The target is a DUF1330 domain-containing protein from Pseudomonadota.

Target sequence: MSAYVIGHVTVRDQEAWAAYRARVPDTLAPWFGELLFRGHLAEVLAGDHPHRAVVALKFPTAREARGWHDSAAYQALLPLRDRAADVTLLRFDGDESSGAD

Starting nanobody binder, numbered sequentially along the chain: QVQLVESGGGLVQPGGSLRLSCAASGITSEGVAMGWYRQAPGKQRELVARSNASGLTEYADSVKGRFTISRDNDKSTVYLQMNSLKPEDTAVYYCNIYLISRRTGLISESWGQGTQVTVSS

Modelled complex:
Amino acid sequence: MSAYVIGHVTVRDQEAWAAYRARVPDTLAPWFGELLFRGHLAEVLAGDHPHRAVVALKFPTAREARGWHDSAAYQALLPLRDRAADVTLLRFDGDESSGAD
Amino acid sequence: QVQLVESGGGLVQPGGSLRLSCAASGITSEGVAMGWYRQAPGKQRELVARSNASGLTEYADSVKGRFTISRDNDKSTVYLQMNSLKPEDTAVYYCNIYLISRRTGLISESWGQGTQVTVSS
Repeated sequence: MSAYVIGHVTVRDQEAWAAYRARVPDTLAPWFGELLFRGHLAEVLAGDHPHRAVVALKFPTAREARGWHDSAAYQALLPLRDRAADVTLLRFDGDESSGAD
Repeated sequence: QVQLVESGGGLVQPGGSLRLSCAASGITSEGVAMGWYRQAPGKQRELVARSNASGLTEYADSVKGRFTISRDNDKSTVYLQMNSLKPEDTAVYYCNIYLISRRTGLISESWGQGTQVTVSS
């Protein structure tokens, strides 16, 4: 069952954010993580949402997503990430689980 | 610096088997993911088999059920067991290892020089 990591982002330092983004792909590779998309908030269709950007990642399972997040390689980027932006990072499991069938 | 040495290639008849090995030397970091890729003349390098940091494996469709990736307990050597070989498997096979420094979290990707596998009738 695939796992997805959604990051909601408000950038505060564009240079630091660019540096962070440049290093994230190397942290994903050992976990078979892939970037699905990035985007910017164009319109709030319903509800309240405080962030202006989004990133979506896909992993083969929740184990890989958690392993990536807790990895030394990704954790080493947190000081840079925290300087660069306010981030809410969420993991979702795909609805194809056997319990949904 | 990590040096990767592949071995185990050679000439084999169709239906035969080979076992490739890839050993890391000069180890100063931990191997966290490994893979085998191949390149036939005039083609792009393609994934054959890989193993990620949690031990999940993935195979190209063309080799599923015939090839098996594995590694030793200390993660310094990776293997590719190739069974039921076909002429289409003829290529140079490369191993690849992702290494991580526990101190810095830096990741580096290393490749071997390649080993020739030739399957001919």

All structures and binding outcomes described here are computational predictions, and none comes from an experiment.

## Position 29

The variant with S to F at position 29 of the binder shows a predicted loss in affinity. Neither side chain holds a lasting contact with the target from this CDR1 site. Binder I107 gains packing against target D26 and T27, but the contacts do not explain the loss. The starting design remains the parent.

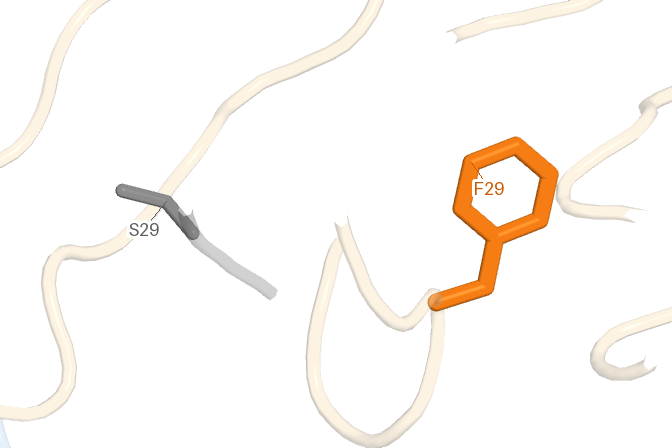
S to F at position 29, with the old binder overlaid on the new pose, the old side chain gray and the new one orange; target residues, blue in close-ups, are too distant to appear. Throughout, dashed lines are the polar contacts of just the one model drawn; only those that persist from model to model count as bonds in the text.

## Position 107

The mutation I to F at position 107 is computed to be strongly unfavorable. In the parent, this CDR3 isoleucine lies against target P30 and A73, whereas the variant cannot be placed on the target with confidence. A rigid aromatic ring may be too large for the space beside these two small nonpolar residues.

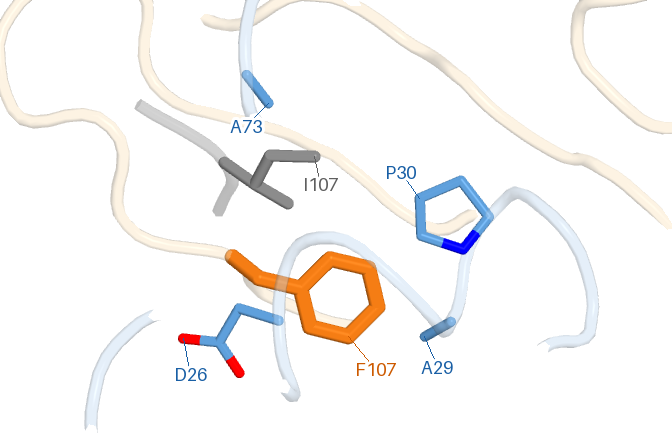
I to F at position 107, with target D26, A29, P30 and A73.

## Position 52

Here N to S at position 52 raises predicted binding. The CDR2 asparagine touches target W31 and F32 and forms a hydrogen bond to target E64. Serine gives up the W31 contact but keeps the other two. Its shorter side chain may satisfy the carboxylate with less crowding. This variant becomes the parent.

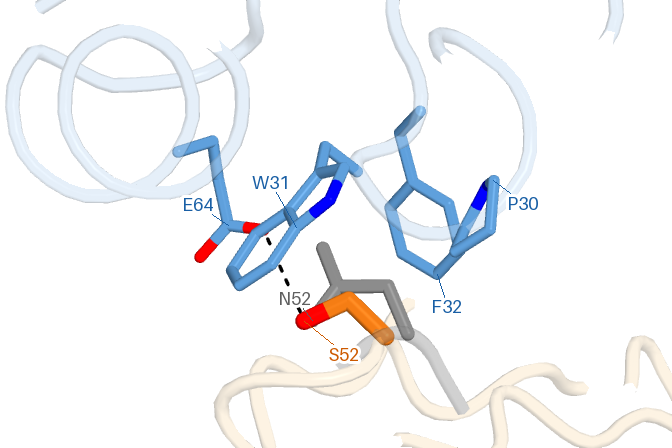
N to S at position 52, with target P30, W31, F32 and E64.

## Position 33

Taken on its own, A to W at position 33 appears to disfavor modelled binding strongly. The methyl group of this CDR1 alanine rests on target P30. With tryptophan, no reliable bound arrangement emerges, which suggests that the surfaces approach too closely to admit an indole ring. Alanine stays.

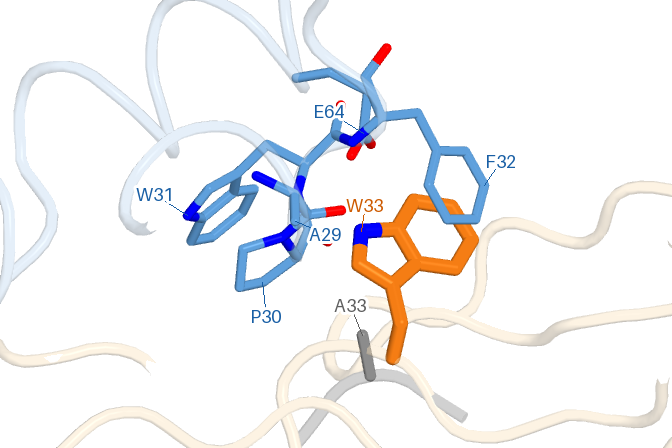
A to W at position 33, overlaid on the parent's pose, with target A29, P30, W31 and F32.

## Positions 98, 106 and 107

The variant combining Y to E at position 98, L to F at position 106 and I to L at position 107 is expected to bind far less tightly than the parent. In the parent's CDR3, Y98 meets target A29, L106 grazes target R23, and I107 covers target P30 and A73. The variant has no dependable pose. Placing a charge against a nonpolar patch is a plausible cost, but the three effects cannot be separated.

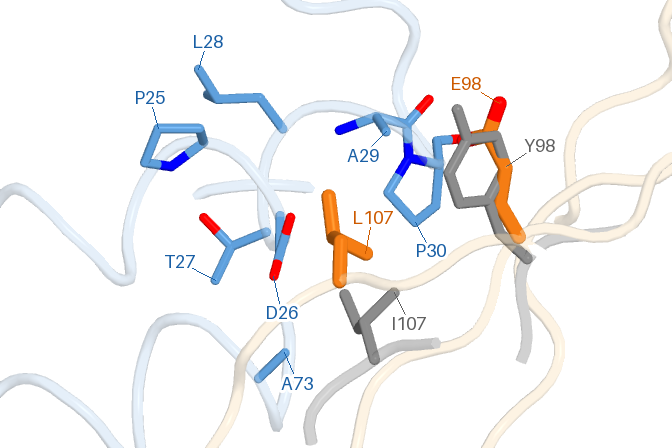
I to L at position 107 and Y to E at position 98, overlaid on the parent's pose, with target D26, A29, P30 and A73.

## Position 53

The binder bearing A to W at position 53 is predicted to stick to the target far worse than the parent. This CDR2 alanine nestles against target P30 and W31, and its backbone forms a hydrogen bond with that of P30. Tryptophan leaves the binding mode uncertain. A bond between backbones requires close approach, which a bulky side chain probably obstructs.

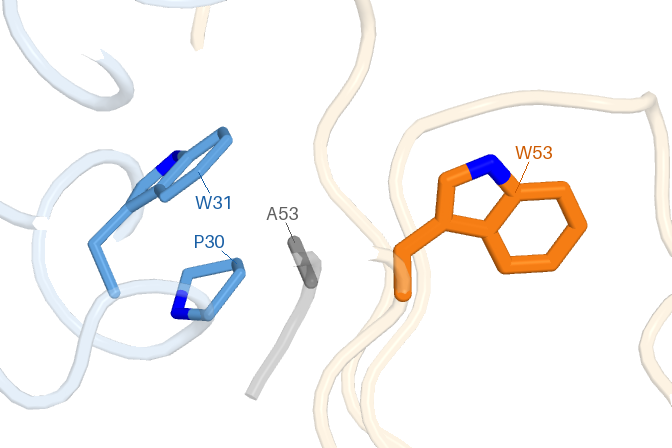
A to W at position 53, overlaid on the parent's pose, with target P30 and W31.

## Positions 50, 98 and 105

The variant with R to P at position 50, Y to N at position 98 and G to R at position 105 shows a large computed loss in affinity. In the parent, R50 leans on target F32, Y98 meets target A29, and G105 brushes target A73. No convincing complex is found for the variant. Proline could disturb the strand leading into CDR2, and asparagine offers less packing surface than tyrosine, though no single cause is isolated.

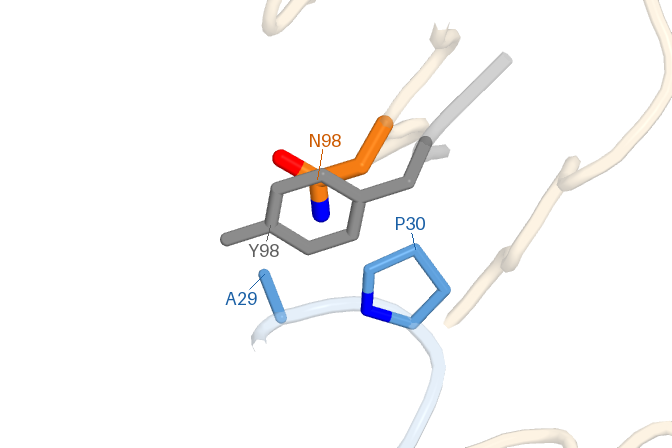
Y to N at position 98, overlaid on the parent's pose, with target A29 and P30.

## Position 50

The mutation R to V at position 50 is strongly unfavorable in the prediction. Arginine lies against target F32, and with valine the binder has no well-defined placement. Arginine's long chain and flat guanidinium group can both pack on an aromatic ring. Valine, although more hydrophobic, may simply lack the reach.

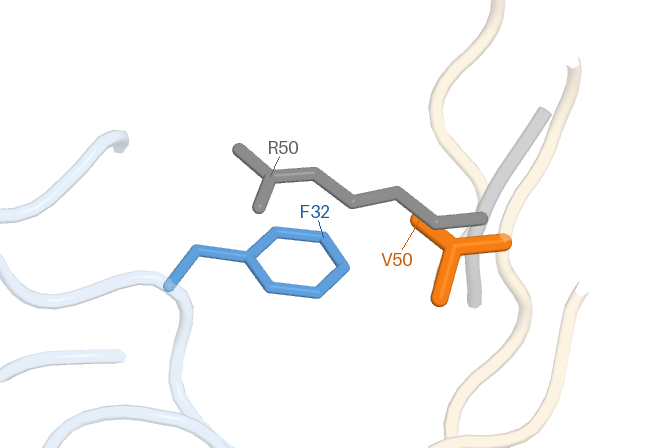
R to V at position 50, overlaid on the parent's pose, with target F32.

## Positions 53, 56 and 105

Here A to S at position 53, L to D at position 56 and G to K at position 105 together lower predicted binding sharply. In the parent, A53 sits on target P30 and W31, L56 spans target F32, P60 and E64, and G105 only skims target A73. The variant's contacts cannot be assigned reliably. One possible cost is that aspartate replaces nonpolar CDR2 packing with a negative charge near target E64.

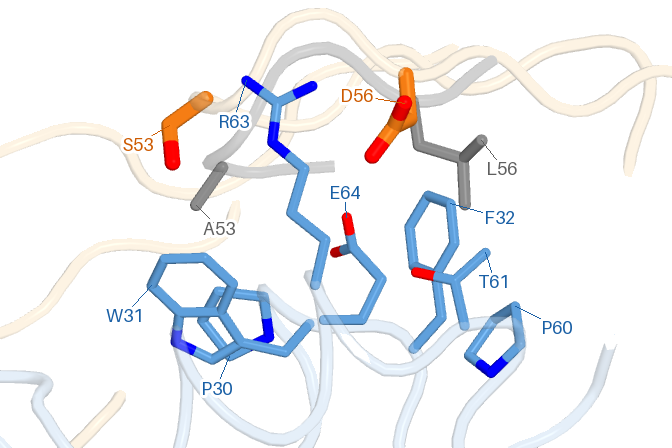
L to D at position 56 and A to S at position 53, overlaid on the parent's pose, with target P30, W31, F32, P60 and E64.

## Positions 58, 98 and 106

Taken as a set, E to K at position 58, Y to V at position 98 and L to I at position 106 appear to disfavor modelled binding. Lysine keeps the glutamate's contact with target F32. Valine trades the tyrosine's packing on target A29 for a glancing touch on P30, and I106 loses the faint contact with target R23. Binder I107 also leaves target P30, so thinner CDR3 packing may contribute to the loss.

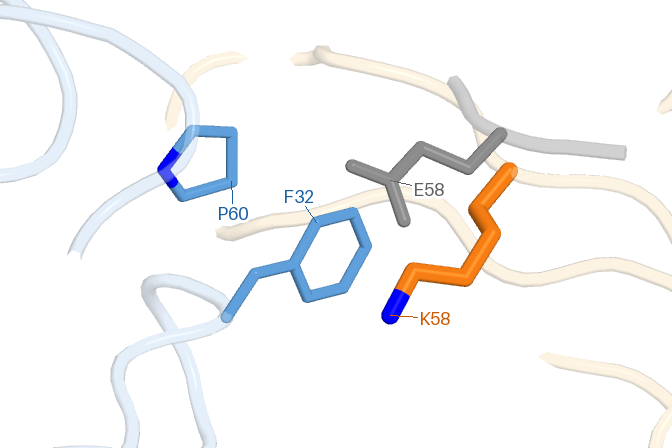
E to K at position 58, with target F32 and P60.

## Position 58

Taken alone, E to L at position 58 gives a variant expected to bind less tightly than the parent. Both side chains touch target F32 from CDR2. Binder R50 even gains a hydrogen bond to the backbone of target A29, and binder S54 gains packing on target W31. These contacts do not account for the loss, and they show that added contacts need not improve a design.

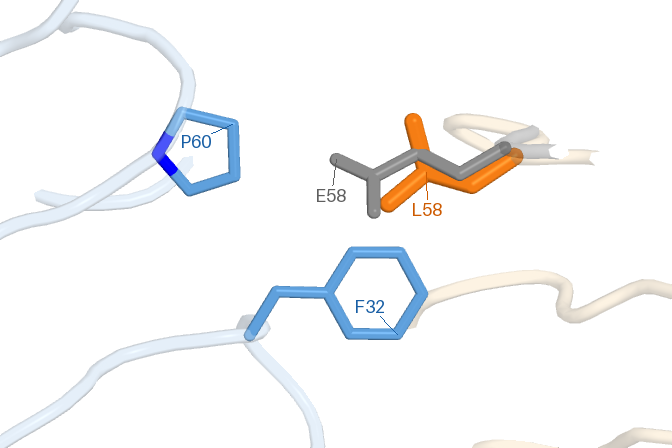
E to L at position 58, with target F32 and P60.

## Positions 52, 54 and 107

The binder bearing S to L at position 52, S to D at position 54 and I to T at position 107 is predicted to hold the target far more weakly than the parent. Both parent serines form hydrogen bonds to target E64, S54 also engages target R63, and I107 touches target P30 and A73. The variant yields no trustworthy pose. Neither leucine nor charged aspartate can replace a hydroxyl as a donor, and threonine offers less nonpolar surface than isoleucine, so each mutation could contribute.

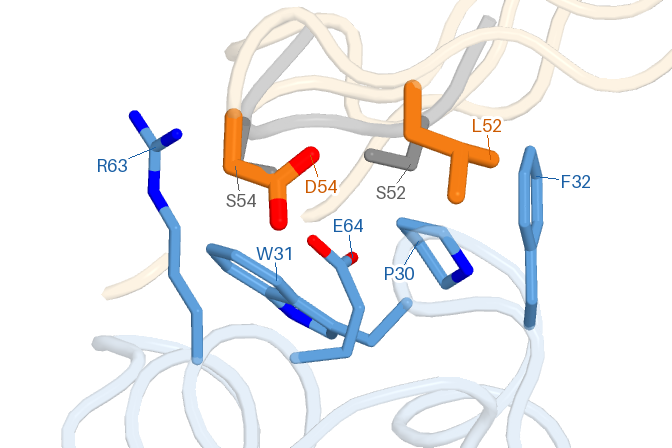
S to D at position 54 and S to L at position 52, overlaid on the parent's pose, with target F32, R63 and E64.

## Position 98

The variant with Y to D at position 98 shows a large predicted loss in affinity. Tyrosine packs against target A29, which aspartate scarcely reaches. The binder shifts, and its I107 loses both target P30 and A73. This single mutation suggests that the aromatic ring helps seat CDR3, consistent with the losses in the combined variants carrying E, N or V here.

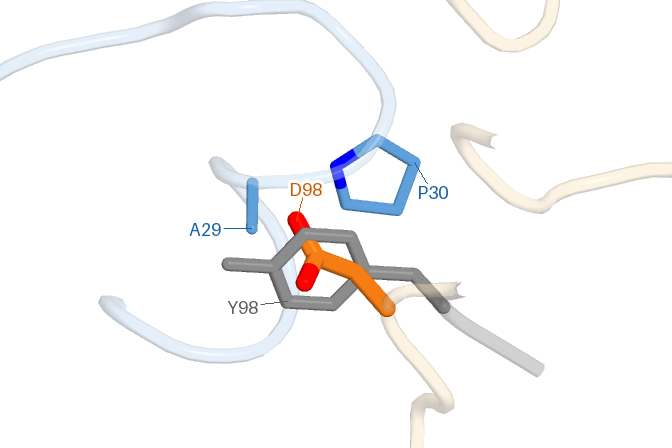
Y to D at position 98, with target A29 and P30.

## Positions 51, 52 and 56

The combination of S to F at position 51, S to L at position 52 and L to I at position 56 is computed to be strongly unfavorable. All three parent residues touch target F32, S51 only marginally. S52 also bonds to target E64, and L56 extends to target P60 and E64. The variant's placement is unresolved. Added bulk in CDR2 and loss of the hydroxyl at 52 are both plausible causes.

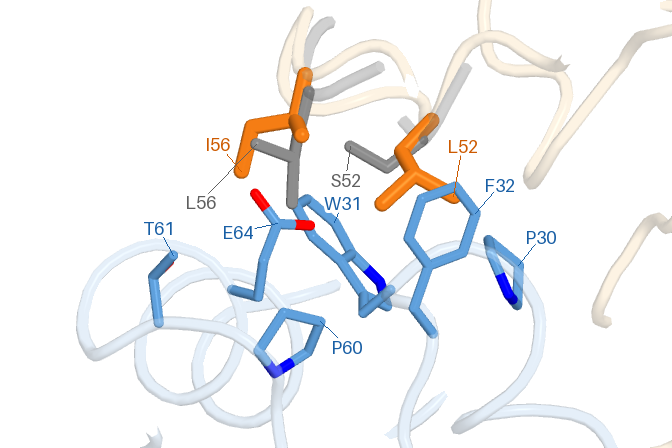
S to L at position 52 and L to I at position 56, overlaid on the parent's pose, with target F32, P60 and E64.

## Positions 32, 105 and 107

Here V to L at position 32, G to L at position 105 and I to V at position 107 together raise predicted binding. In CDR1, V32 has no stable contact in the parent, whereas leucine reaches target P30. In CDR3, L105 packs against target A76, where glycine merely brushed target A73. V107 meets target D26 in place of P30 and A73.

The two leucines may extend the nonpolar contact while the smaller valine accommodates them, but no mutation can be credited alone. All three are carried into the new parent.

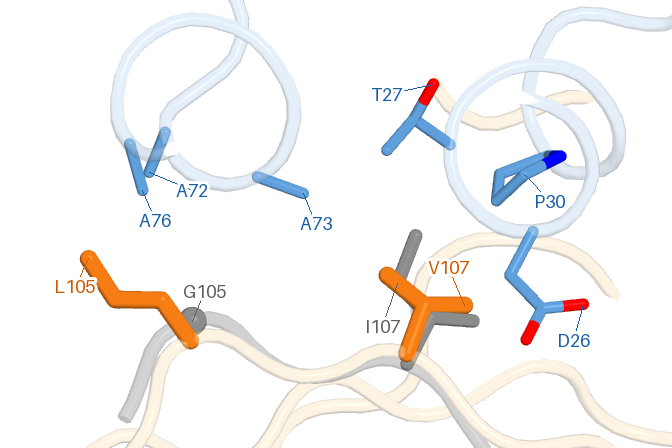
I to V at position 107 and G to L at position 105, with target D26, P30, A73 and A76.

## Position 33 revisited

On its own, A to H at position 33 appears to disfavor computed binding strongly. Alanine's contact with target P30 disappears, and histidine finds no steady partner. The binder moves, and its S54 stops packing against target R63. As with tryptophan, the likely difficulty is a ring in a space suited to a methyl group.

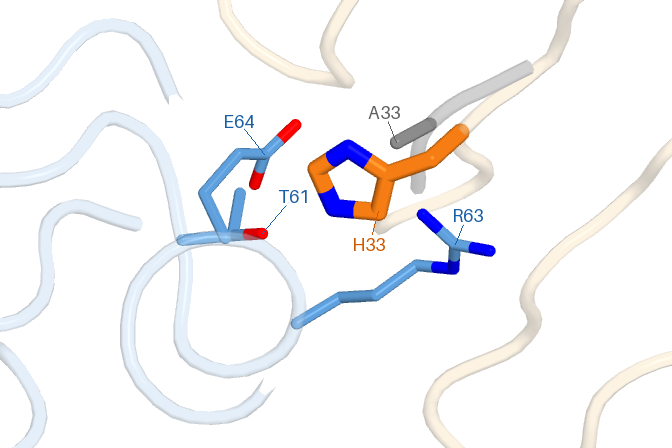
A to H at position 33, with the old binder overlaid on the new pose and target T61, R63 and E64 shown.

## Positions 54, 100 and 105

The variant combining S to Y at position 54, I to V at position 100 and L to W at position 105 is expected to bind far less tightly than the parent. Y54 retains packing on target W31 and R63, adds G67 and makes a backbone hydrogen bond with R63, but the serine's bond to target E64 is gone. In CDR3, V100 only grazes target A73, against which isoleucine packed, while W105 touches target A72 as well as A76. The added aromatic surface may fail to repay the lost interactions, although the individual effects are unknown.

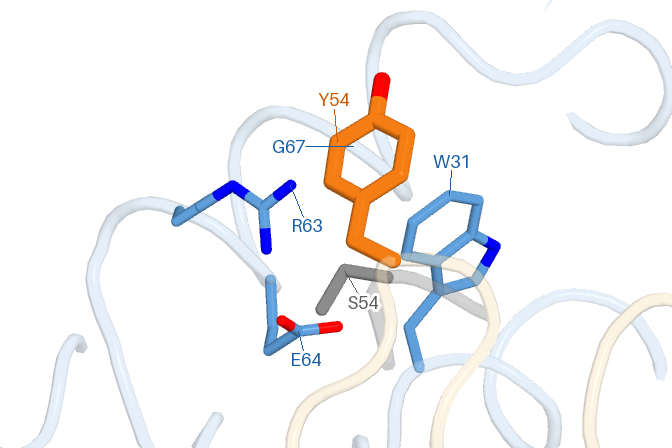
S to Y at position 54, with target W31, R63, E64 and G67.

## Position 54

The binder bearing S to D at position 54 is predicted to stick to the target far worse than the parent. Packing on target W31 and R63 persists, but the hydrogen bond to target E64 gives way to two negative charges close together. Loss of the donor and the resulting repulsion probably outweigh any attraction to the neighboring arginine.

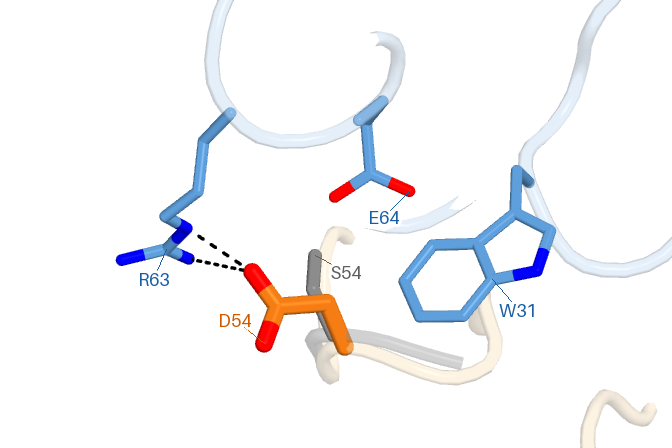
S to D at position 54, with target W31, R63 and E64.

## Position 52 revisited

The variant with S to Y at position 52 shows a large modelled loss in affinity. Serine fits against target F32 while bonding to target E64, whereas tyrosine gives no credible bound structure. Tyrosine also has a hydroxyl, but carries it at the far end of a ring that probably does not fit. This agrees with the earlier preference for serine over asparagine, and the parent is retained.

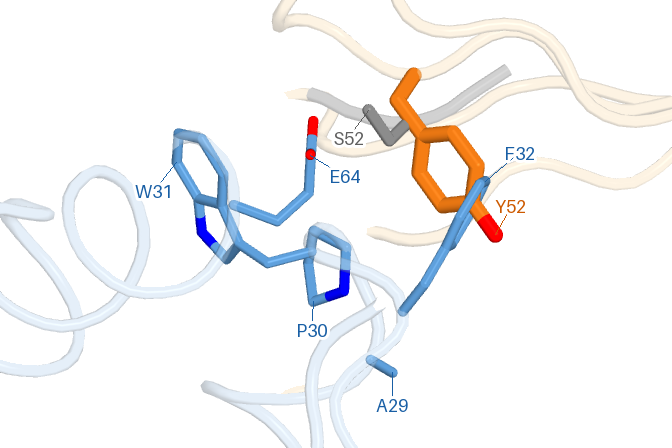
S to Y at position 52, overlaid on the parent's pose, with target P30, W31, F32 and E64.

## What the predictions favor

The best design carries V to L at position 32, N to S at position 52, G to L at position 105 and I to V at position 107. It is predicted to bind far better than the starting nanobody, and its interface is modelled with moderate confidence.

Final sequence: QVQLVESGGGLVQPGGSLRLSCAASGITSEGLAMGWYRQAPGKQRELVARSSASGLTEYADSVKGRFTISRDNDKSTVYLQMNSLKPEDTAVYYCNIYLISRRTLLVSESWGQGTQVTVSS

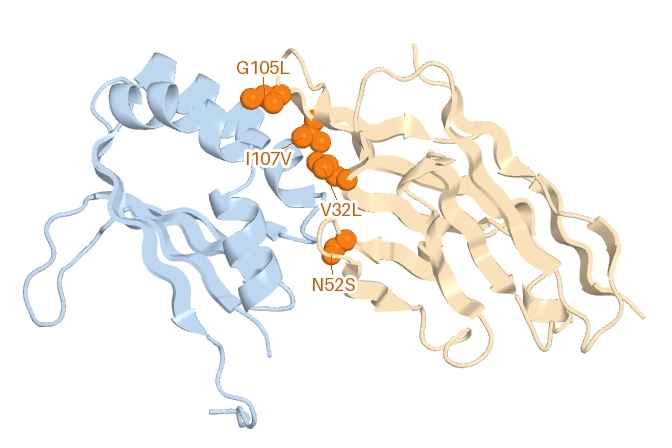
The final complex, with the target pale blue, the binder pale orange and the side chains that differ from the start as orange spheres.

The predictions favor a close fit around the target loop of P30, W31 and F32. Alanine suits binder positions 33 and 53, where the chains approach closely and A53 bonds to the backbone of target P30. Small hydrogen-bond donors suit binder positions 52 and 54, both serving target E64. Around target F32, the preferred binder residues are the long R50, the nonpolar L56 and E58, although L56 is changed only in combinations and the advantage of E58 over leucine is unexplained.

Beyond this core, the predictions favor an aromatic Y98 over target A29 and P30, flanked by aliphatic side chains. Binder L32 meets target P30, I100 meets A73, L105 meets A76 and V107 meets D26. Support for these four comes mainly from combined mutations, so their individual worth is less certain.

The changes to avoid are rings at binder positions 33, 52, 53 and 107, shortening R50 to valine, and negative charge at 54 or 98. Added nonpolar bulk appears most promising where it reaches uncovered target surface while leaving the central fit and both hydrogen bonds to target E64 intact.